The starting design was a nanobody modelled against a Lacal_2735 family protein from Nonlabens dokdonensis. It sat on a helical, highly charged surface, which it touched mainly through its CDR3 loop.

Target sequence: MLTMQKNPDTFHTDLTQLERLEKRYCSLMKQSFEAALKDRDYSDALNDKALEIKEDIDLIRSKICSD

Starting nanobody: QVQLQESGGGLVQAGGSLRLSCAASGGAVSELTMAWFRQAPGKAREFAAGINSYDGSTDYEDSVKGRFTISRDNAKNTMYLQMNSLKPEDTAVYYCAAIYSELKRPLSPEGRYKYWGKGTQVTVSS

The two are predicted to dock like this:
């Protein structure tokens, strides 16, 4: 049937998690950018953290989009 | 960059206890999903215990469940592994590992983790 990727409760939870992680990622990238000229090591640490959160995002997008 | 340093390994008699420490720097243990892996002589490195960053939930390999307890102390920025009722088969080099993650995922895959300590030897004599 055309709509059944996951049961509705799991899909809703995954979508909520995706939205949270995307906001977290954007916040980390913004903080990294703002720190870049003031404290390069801190900026780089924020960027590394953001990239690792991006892996979480990619995973949950893959789950949502799986048949 | 996140750096991890294990300590607390040593020689202990079977039935004894030992507490391993993993001190972190360059990152807060409260934000890191962390785990202990161990490698016995001639064997592949295997998962022993892990703790999720976002909710503090834990997981254990079956052979250590009930004997090992993983925990964190955010004030000391240190993760611990309390090992009780030690057996000769627990003899291994123990490594702490970490990654930033805010999603609950299986803790056991070794390839998940980005940051690793150099390991500490635990030897359990019979």
């Amino acid at each position: 049937m055309l709509t059944m990727q996951k049961n509705p409760d799991t899909f809703h939870t995954d979508l909520t998690q995706l939205e949270r992680l995307e906001k977290r990622y954007c916040s980390l990238m913004k903080q990294s950018f703002e720190a870049a000229l003031k404290d390069r090591d801190y900026s780089d640490a924020l960027n590394d953290k953001a990239l690792e959160i991006k892996e979480d995002i990619d995973l949950i997008r893959s789950k949502i989009c799986s048949d | 960059q996140v750096q991890l340093q294990e300590s607390g390994g040593g020689l202990v008699q079977a039935g004894g206890s030992l507490r391993l420490s993993c001190a972190a720097s360059g990152g807060a243990v409260s934000e890191l999903t962390m785990a202990w892996f161990r490698q016995a002589p001639g064997k592949a490195r295997e998962f022993a215990a892990g703790i999720n960053s976002y909710d503090g939930s834990t997981d254990y390999e079956d052979s250590v469940k009930g004997r090992f307890t993983i925990s964190r102390d955010n004030a000391k920025n240190t993760m611990y592994l309390q090992m009780n009722s030690l057996k000769p088969e627990d003899t291994a080099v123990y490594y702490c590992a970490a990654i930033y993650s805010e999603l609950k995922r299986p803790l056991s895959p070794e390839g998940r983790y980005k940051y690793w300590g150099k390991g500490t030897q635990v030897t359990v004599s019979s």

Numbering runs sequentially along each chain, without an antibody scheme. All structures and binding effects here came from computation, not experiment.

The nanobody's Glu102 paired with the target's Arg20 and Arg24, while its Ser101, Arg105, Arg112, Lys114 and Tyr115 met an acidic stretch formed by the target's Glu52, Glu55 and Asp56. Outside CDR3, the nanobody's Gln1 and Glu31 reached the target's Asp48 and Lys49, respectively. Each new design was built from and compared with the best so far, called the template.

The first design combined Tyr100→Leu and Tyr115→Arg in CDR3. Both tyrosines had rested against the target's Glu52 and hydrogen-bonded to it, Tyr100 through its backbone, and Tyr100 also lay on the target's Lys49. The modelled interaction got weaker. No reliable pose emerged, and neither replacement could be blamed alone.

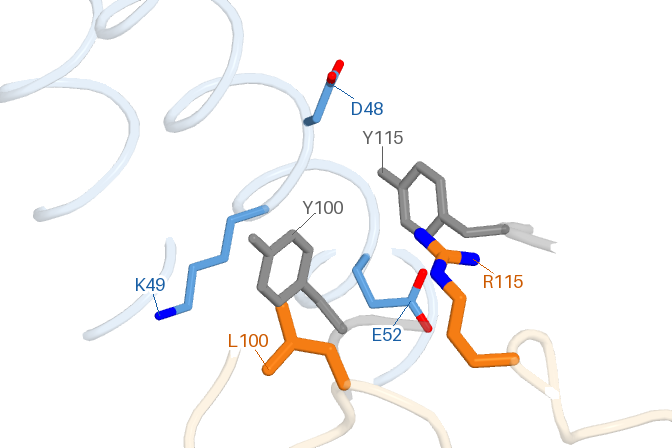
Tyr100→Leu and Tyr115→Arg near Asp48, Lys49 and Glu52, with old side chains gray, new ones orange and target residues blue. Here and below, any dashes link polar atoms that lie close in one sampled model; the text follows the consensus of the predictions, so the two can differ.

Tyr100→Arg changed only the ring lying across the target's Lys49 and Glu52. This was predicted to impair binding, and the nanobody's placement became uncertain. Although arginine could pair with glutamate, a flat ring may better cover the hydrocarbon stems of these side chains.

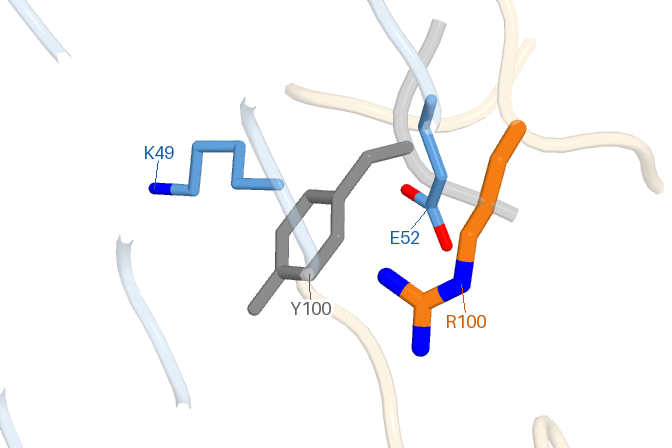
Tyr100→Arg beside the target's Lys49 and Glu52.

Ser101→Val was paired with Tyr115→Arg, altering hydrogen-bond partners of the target's Asp56 and Glu52, respectively. The modelled interaction became much weaker, with no dependable pose. Valine lacks serine's hydroxyl, which may have mattered, but its effect was not isolated.

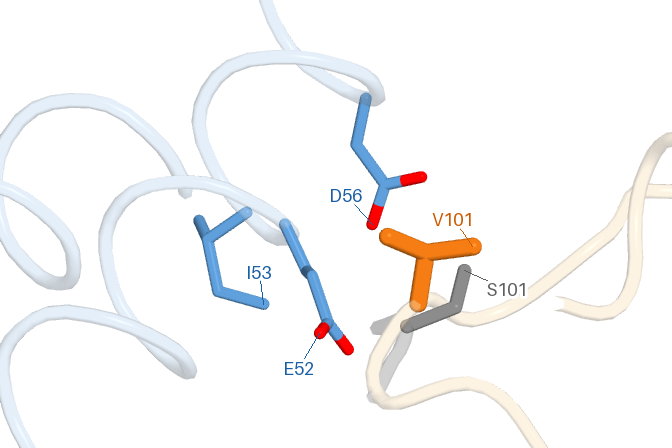
Ser101→Val, laid onto the template's pose, near the target's Glu52, Ile53 and Asp56.

Ile99→Val shortened a CDR3 side chain that only grazed the target's Glu52 and Glu55. Predicted binding improved, and this design became the template. Valine nestled against Glu52 and the nanobody's Lys104 reached the target's Gln17, although the salt bridges from Glu102 to the target's Arg20 and from Arg105 to its Asp56 were lost. Slightly less bulk may have let the loop settle more comfortably.

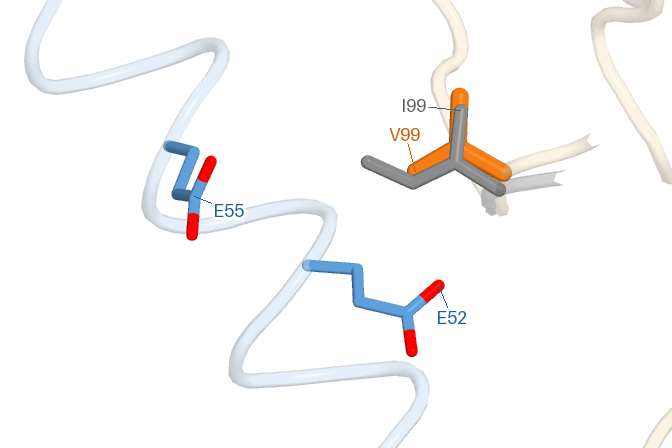
Ile99→Val beside the target's Glu52 and Glu55.

Next came Tyr54→Asp in CDR2 with Val99→Ala. The tyrosine had leaned on the target's Arg20, and the valine on its Glu52. The modelled interaction was essentially unchanged, so the template stayed. Aspartate found no lasting partner and alanine hardly reached Glu52, but the nanobody's Glu102 regained its salt bridge to Arg20, perhaps offsetting the losses.

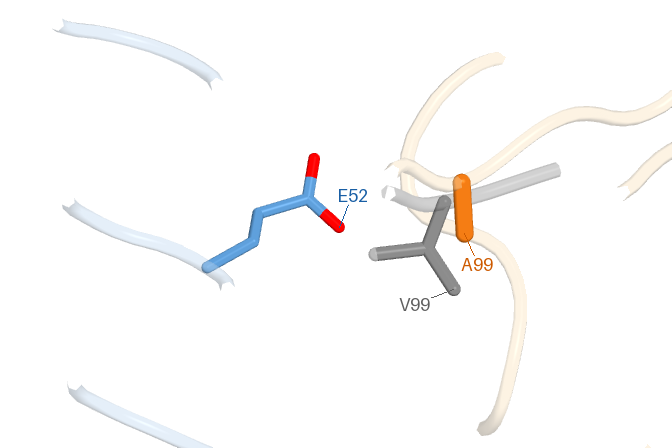
Val99→Ala beside the target's Glu52.

Leu103→Ser exchanged a CDR3 side chain resting on the target's Asp56 and Ile60 for a small polar one. The replacement was predicted to impair binding. The nanobody adopted a different pose, in which serine hydrogen-bonded to Asp56, apparently a poor trade for covering the nonpolar Ile60.

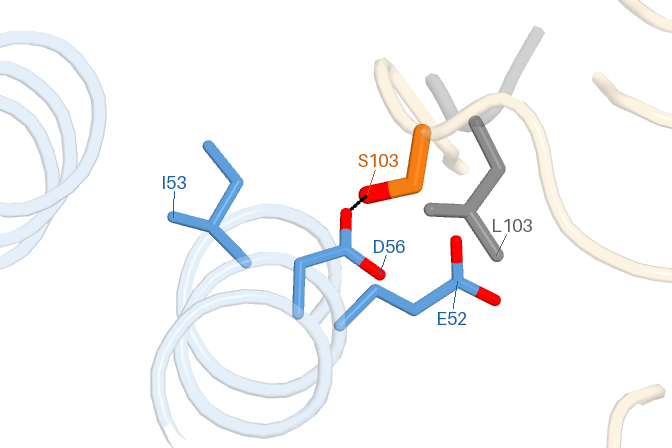
Leu103→Ser, with the template laid onto the new pose, near the target's Glu52, Ile53 and Asp56.

Tyr100→Pro returned to the residue that lay on the target's Lys49 and Glu52 and made a backbone hydrogen bond to the latter. Predicted binding fell sharply, and no convincing pose was found. Besides lacking the aromatic ring, proline has no backbone NH to donate and could have distorted the loop.

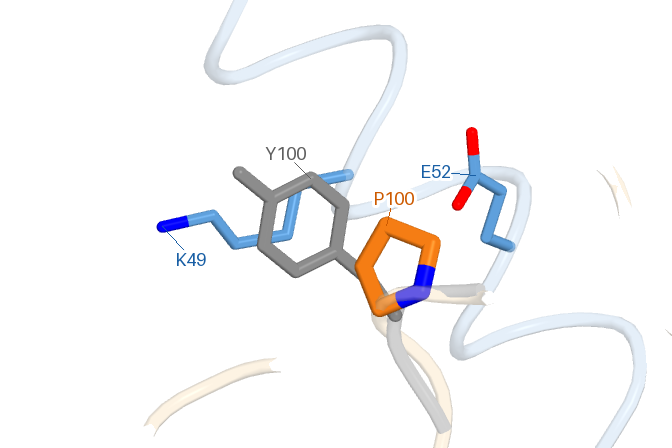
Tyr100→Pro, laid onto the template's pose, beside the target's Lys49 and Glu52.

Glu102→Leu neutralized a CDR3 residue that formed a salt bridge with the target's Arg24, lay against its Ile53, and bonded through the backbone to its Arg20 and Asp56. The modelled interaction got far weaker, leaving the pose in doubt. Leucine could offer nonpolar contact, but presumably nothing to balance the arginines' charge.

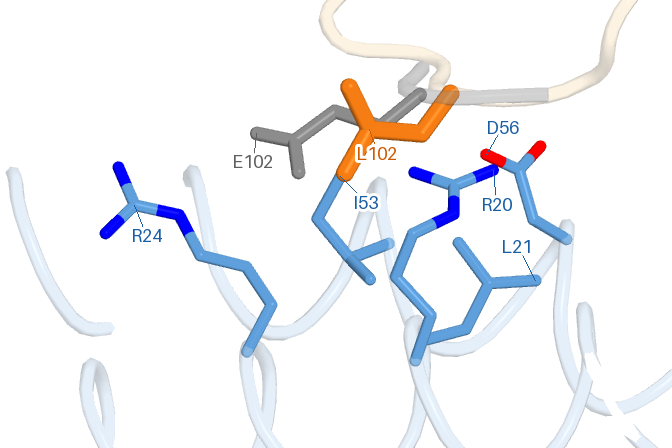
Glu102→Leu among the target's Arg20, Leu21, Arg24, Ile53 and Asp56.

Another design joined Asn52→Tyr in CDR2 with Tyr115→His. The asparagine had no lasting target contact, whereas Tyr115 lay against the target's Glu52 and hydrogen-bonded to it. The modelled interaction got stronger, and both replacements entered the template. Histidine preserved both roles with a smaller ring, while the new tyrosine stayed clear of the target. Elsewhere, the nanobody's Glu31 and Glu102 gained salt bridges to the target's Arg24 and Arg20, respectively, as its Tyr54 and Lys104 lost contacts. Better charge pairing may explain the gain, which could not be assigned to either replacement.

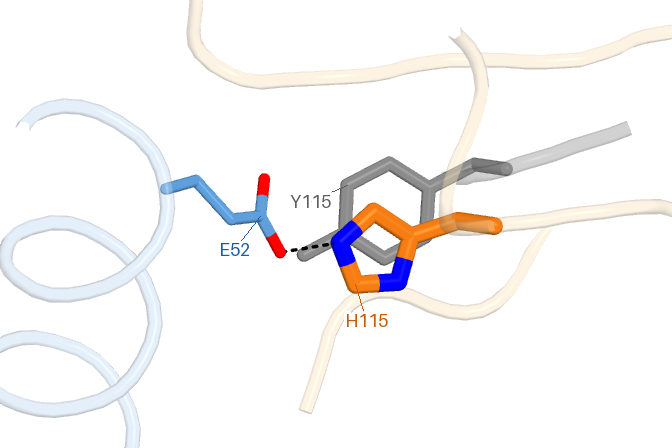
Tyr115→His beside the target's Glu52.

Glu102→Thr was tested with Lys114→Arg, also in CDR3. The glutamate had paired with the target's Arg20 and Arg24, and the lysine had lain along its Glu52 and paired with Glu55. Together they were predicted to impair binding severely, and no trustworthy pose resulted. Losing the negative charge was a plausible cause, as with leucine, though arginine may have contributed.

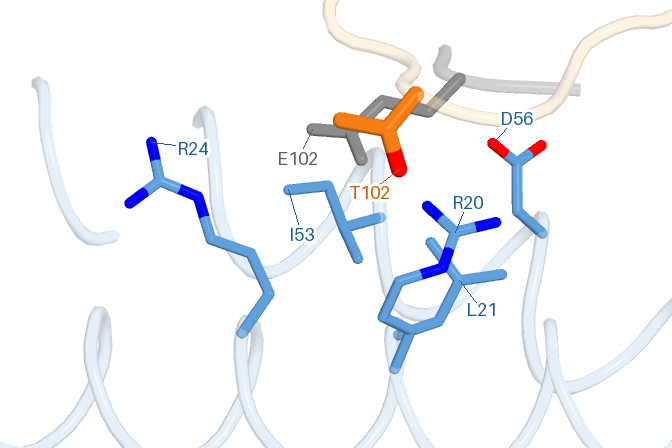
Glu102→Thr among the target's Arg20, Leu21, Arg24, Ile53 and Asp56.

Lys114→Val then probed the partner of the target's Glu52 and Glu55 by itself. The modelled interaction weakened. Valine still touched Glu52 but could not form the salt bridge to Glu55, suggesting that the positive charge was useful.

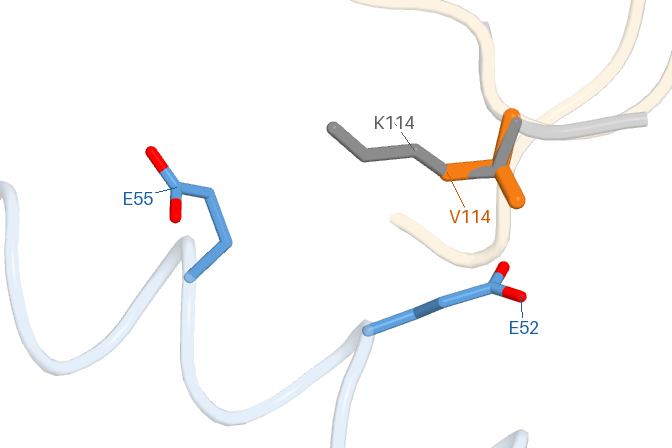
Lys114→Val beside the target's Glu52 and Glu55.

Val99→Thr placed a hydroxyl on the side chain nestled against the target's Glu52, with little change in shape. Predicted binding dropped steeply. Threonine hydrogen-bonded to Glu52, while the nanobody's Glu102 and Leu103 left the target's Leu21 and its Arg105 lost the salt bridge to Asp56. The polar group may have shifted the loop, though these contacts did not fully explain so large a drop.

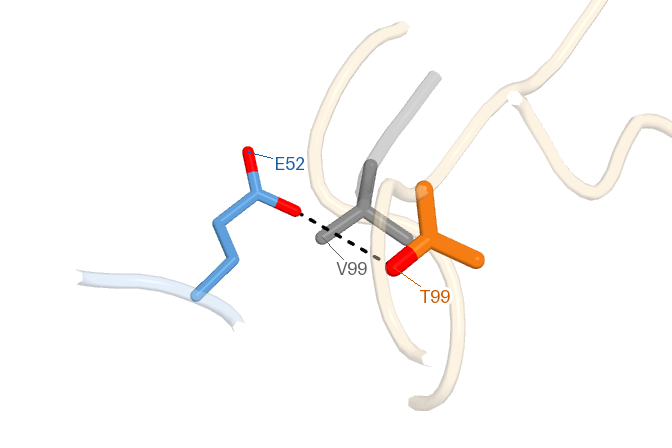
Val99→Thr beside the target's Glu52.

Leu103→Ser was tried again in the newer template, where leucine covered the target's Leu21, Asp56 and Ile60. This time the modelled interaction got much weaker. Serine hydrogen-bonded to Asp56 through both side chain and backbone, but was probably too short and polar to cover Leu21 and Ile60.

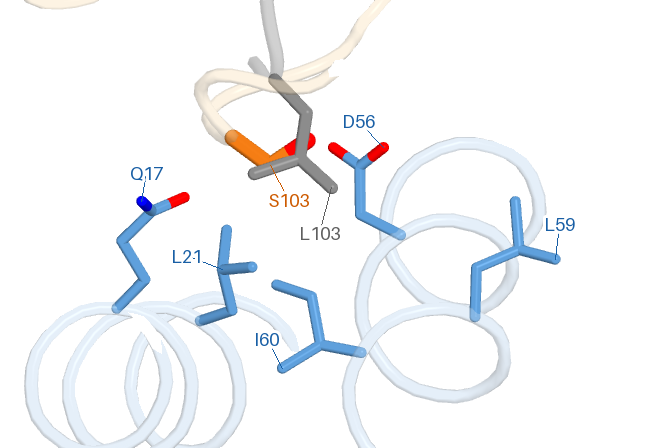
Leu103→Ser near the target's Gln17, Leu21, Asp56, Leu59 and Ile60.

Ser101→Tyr enlarged the small residue hydrogen-bonded to the target's Asp56. It was predicted to impair binding greatly, and the nanobody could not be placed with confidence. Tyrosine retained a hydroxyl, but on a ring that was probably too bulky for the space.

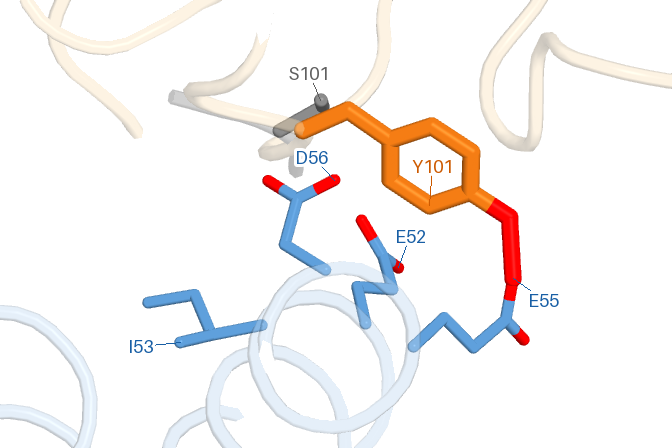
Ser101→Tyr near the target's Glu52, Ile53, Glu55 and Asp56.

With Val99→Arg, a long, positive side chain took the place of the one resting on the target's Glu52. The modelled interaction became weaker. Arginine formed salt bridges with the target's Glu55 and Asp56 and hydrogen-bonded to the backbone of Glu52, so the new contacts did not explain the outcome. The cost of accommodating a bulky, charged group may have outweighed them.

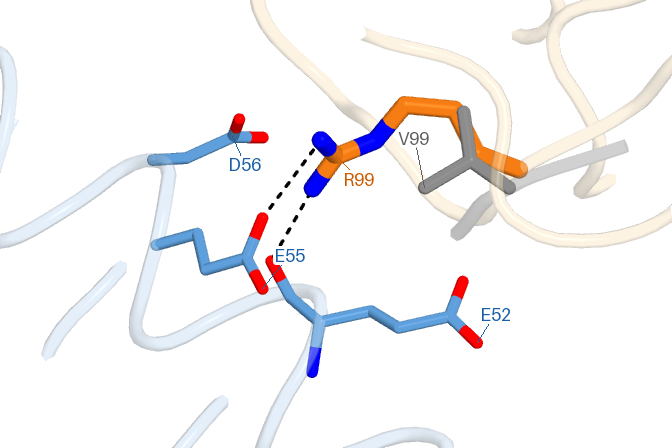
Val99→Arg beside the target's Glu52, Glu55 and Asp56.

Leu103→Tyr put an aromatic ring where leucine met the target's Leu21, Asp56 and Ile60. This was predicted to improve binding, and the design became the template. Tyrosine lay against the target's Gln17, Asp56, Leu59 and Ile60, hydrogen-bonded to its Asp14 and Lys63, and made a backbone bond to Asp56. The ring seemed to cover the nonpolar patch while carrying its hydroxyl to the charged rim.

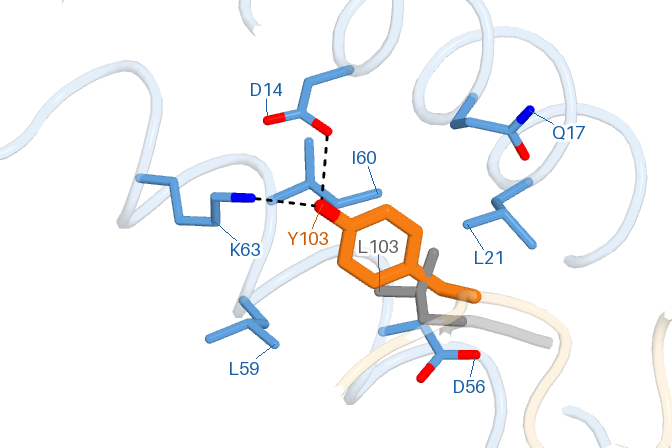
Leu103→Tyr among the target's Asp14, Gln17, Leu21, Asp56, Leu59, Ile60 and Lys63.

Glu102→Asp kept the charge but shortened the side chain that paired with the target's Arg20 and Arg24 and rested on its Ile53. The modelled interaction got far weaker. Aspartate held only the salt bridge to Arg20, and the nanobody's Glu31 also lost Arg24. Reach appeared to matter as well as charge.

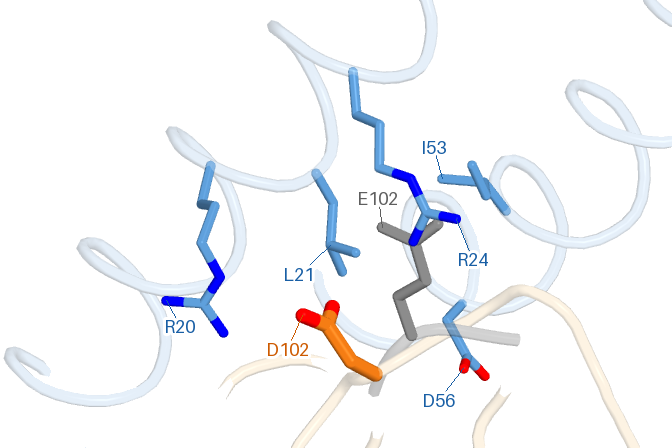
Glu102→Asp among the target's Arg20, Leu21, Arg24, Ile53 and Asp56.

The best design overall carried Asn52→Tyr, Ile99→Val, Leu103→Tyr and Tyr115→His. Its predicted binding was far stronger than the starting design's, although its modelled interface was only moderately certain.

Final nanobody: QVQLQESGGGLVQAGGSLRLSCAASGGAVSELTMAWFRQAPGKAREFAAGIYSYDGSTDYEDSVKGRFTISRDNAKNTMYLQMNSLKPEDTAVYYCAAVYSEYKRPLSPEGRYKHWGKGTQVTVSS

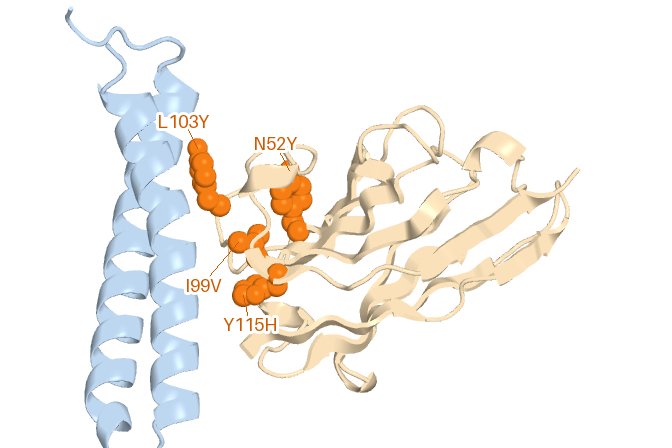
The final complex, with the target pale blue, the nanobody pale orange and the replaced side chains as orange spheres.

For this target, the predictions favored an interface carried by nanobody positions 99 to 103. They preferred compact, nonpolar valine at 99 against the target's Glu52, tyrosine at 100 across its Lys49 and Glu52, and small, polar serine at 101 for its Asp56. Position 102 needed glutamate's charge and length to span the target's Arg20 and Arg24, while 103 did best with tyrosine, covering the target's Leu59 and Ile60 and reaching its Asp14 and Lys63. In support, lysine at 114 suited the target's Glu55, and a hydrogen-bonding ring at 115 suited its Glu52.

The predictions argued against threonine or arginine at 99, losing the aromatic ring at 100, adding bulk at 101, shortening or neutralizing 102, a small polar residue at 103, and removing the charge at 114. Even on this charged surface, a new hydrogen bond or salt bridge was not enough to improve predicted binding when it displaced a well-fitted nonpolar side chain.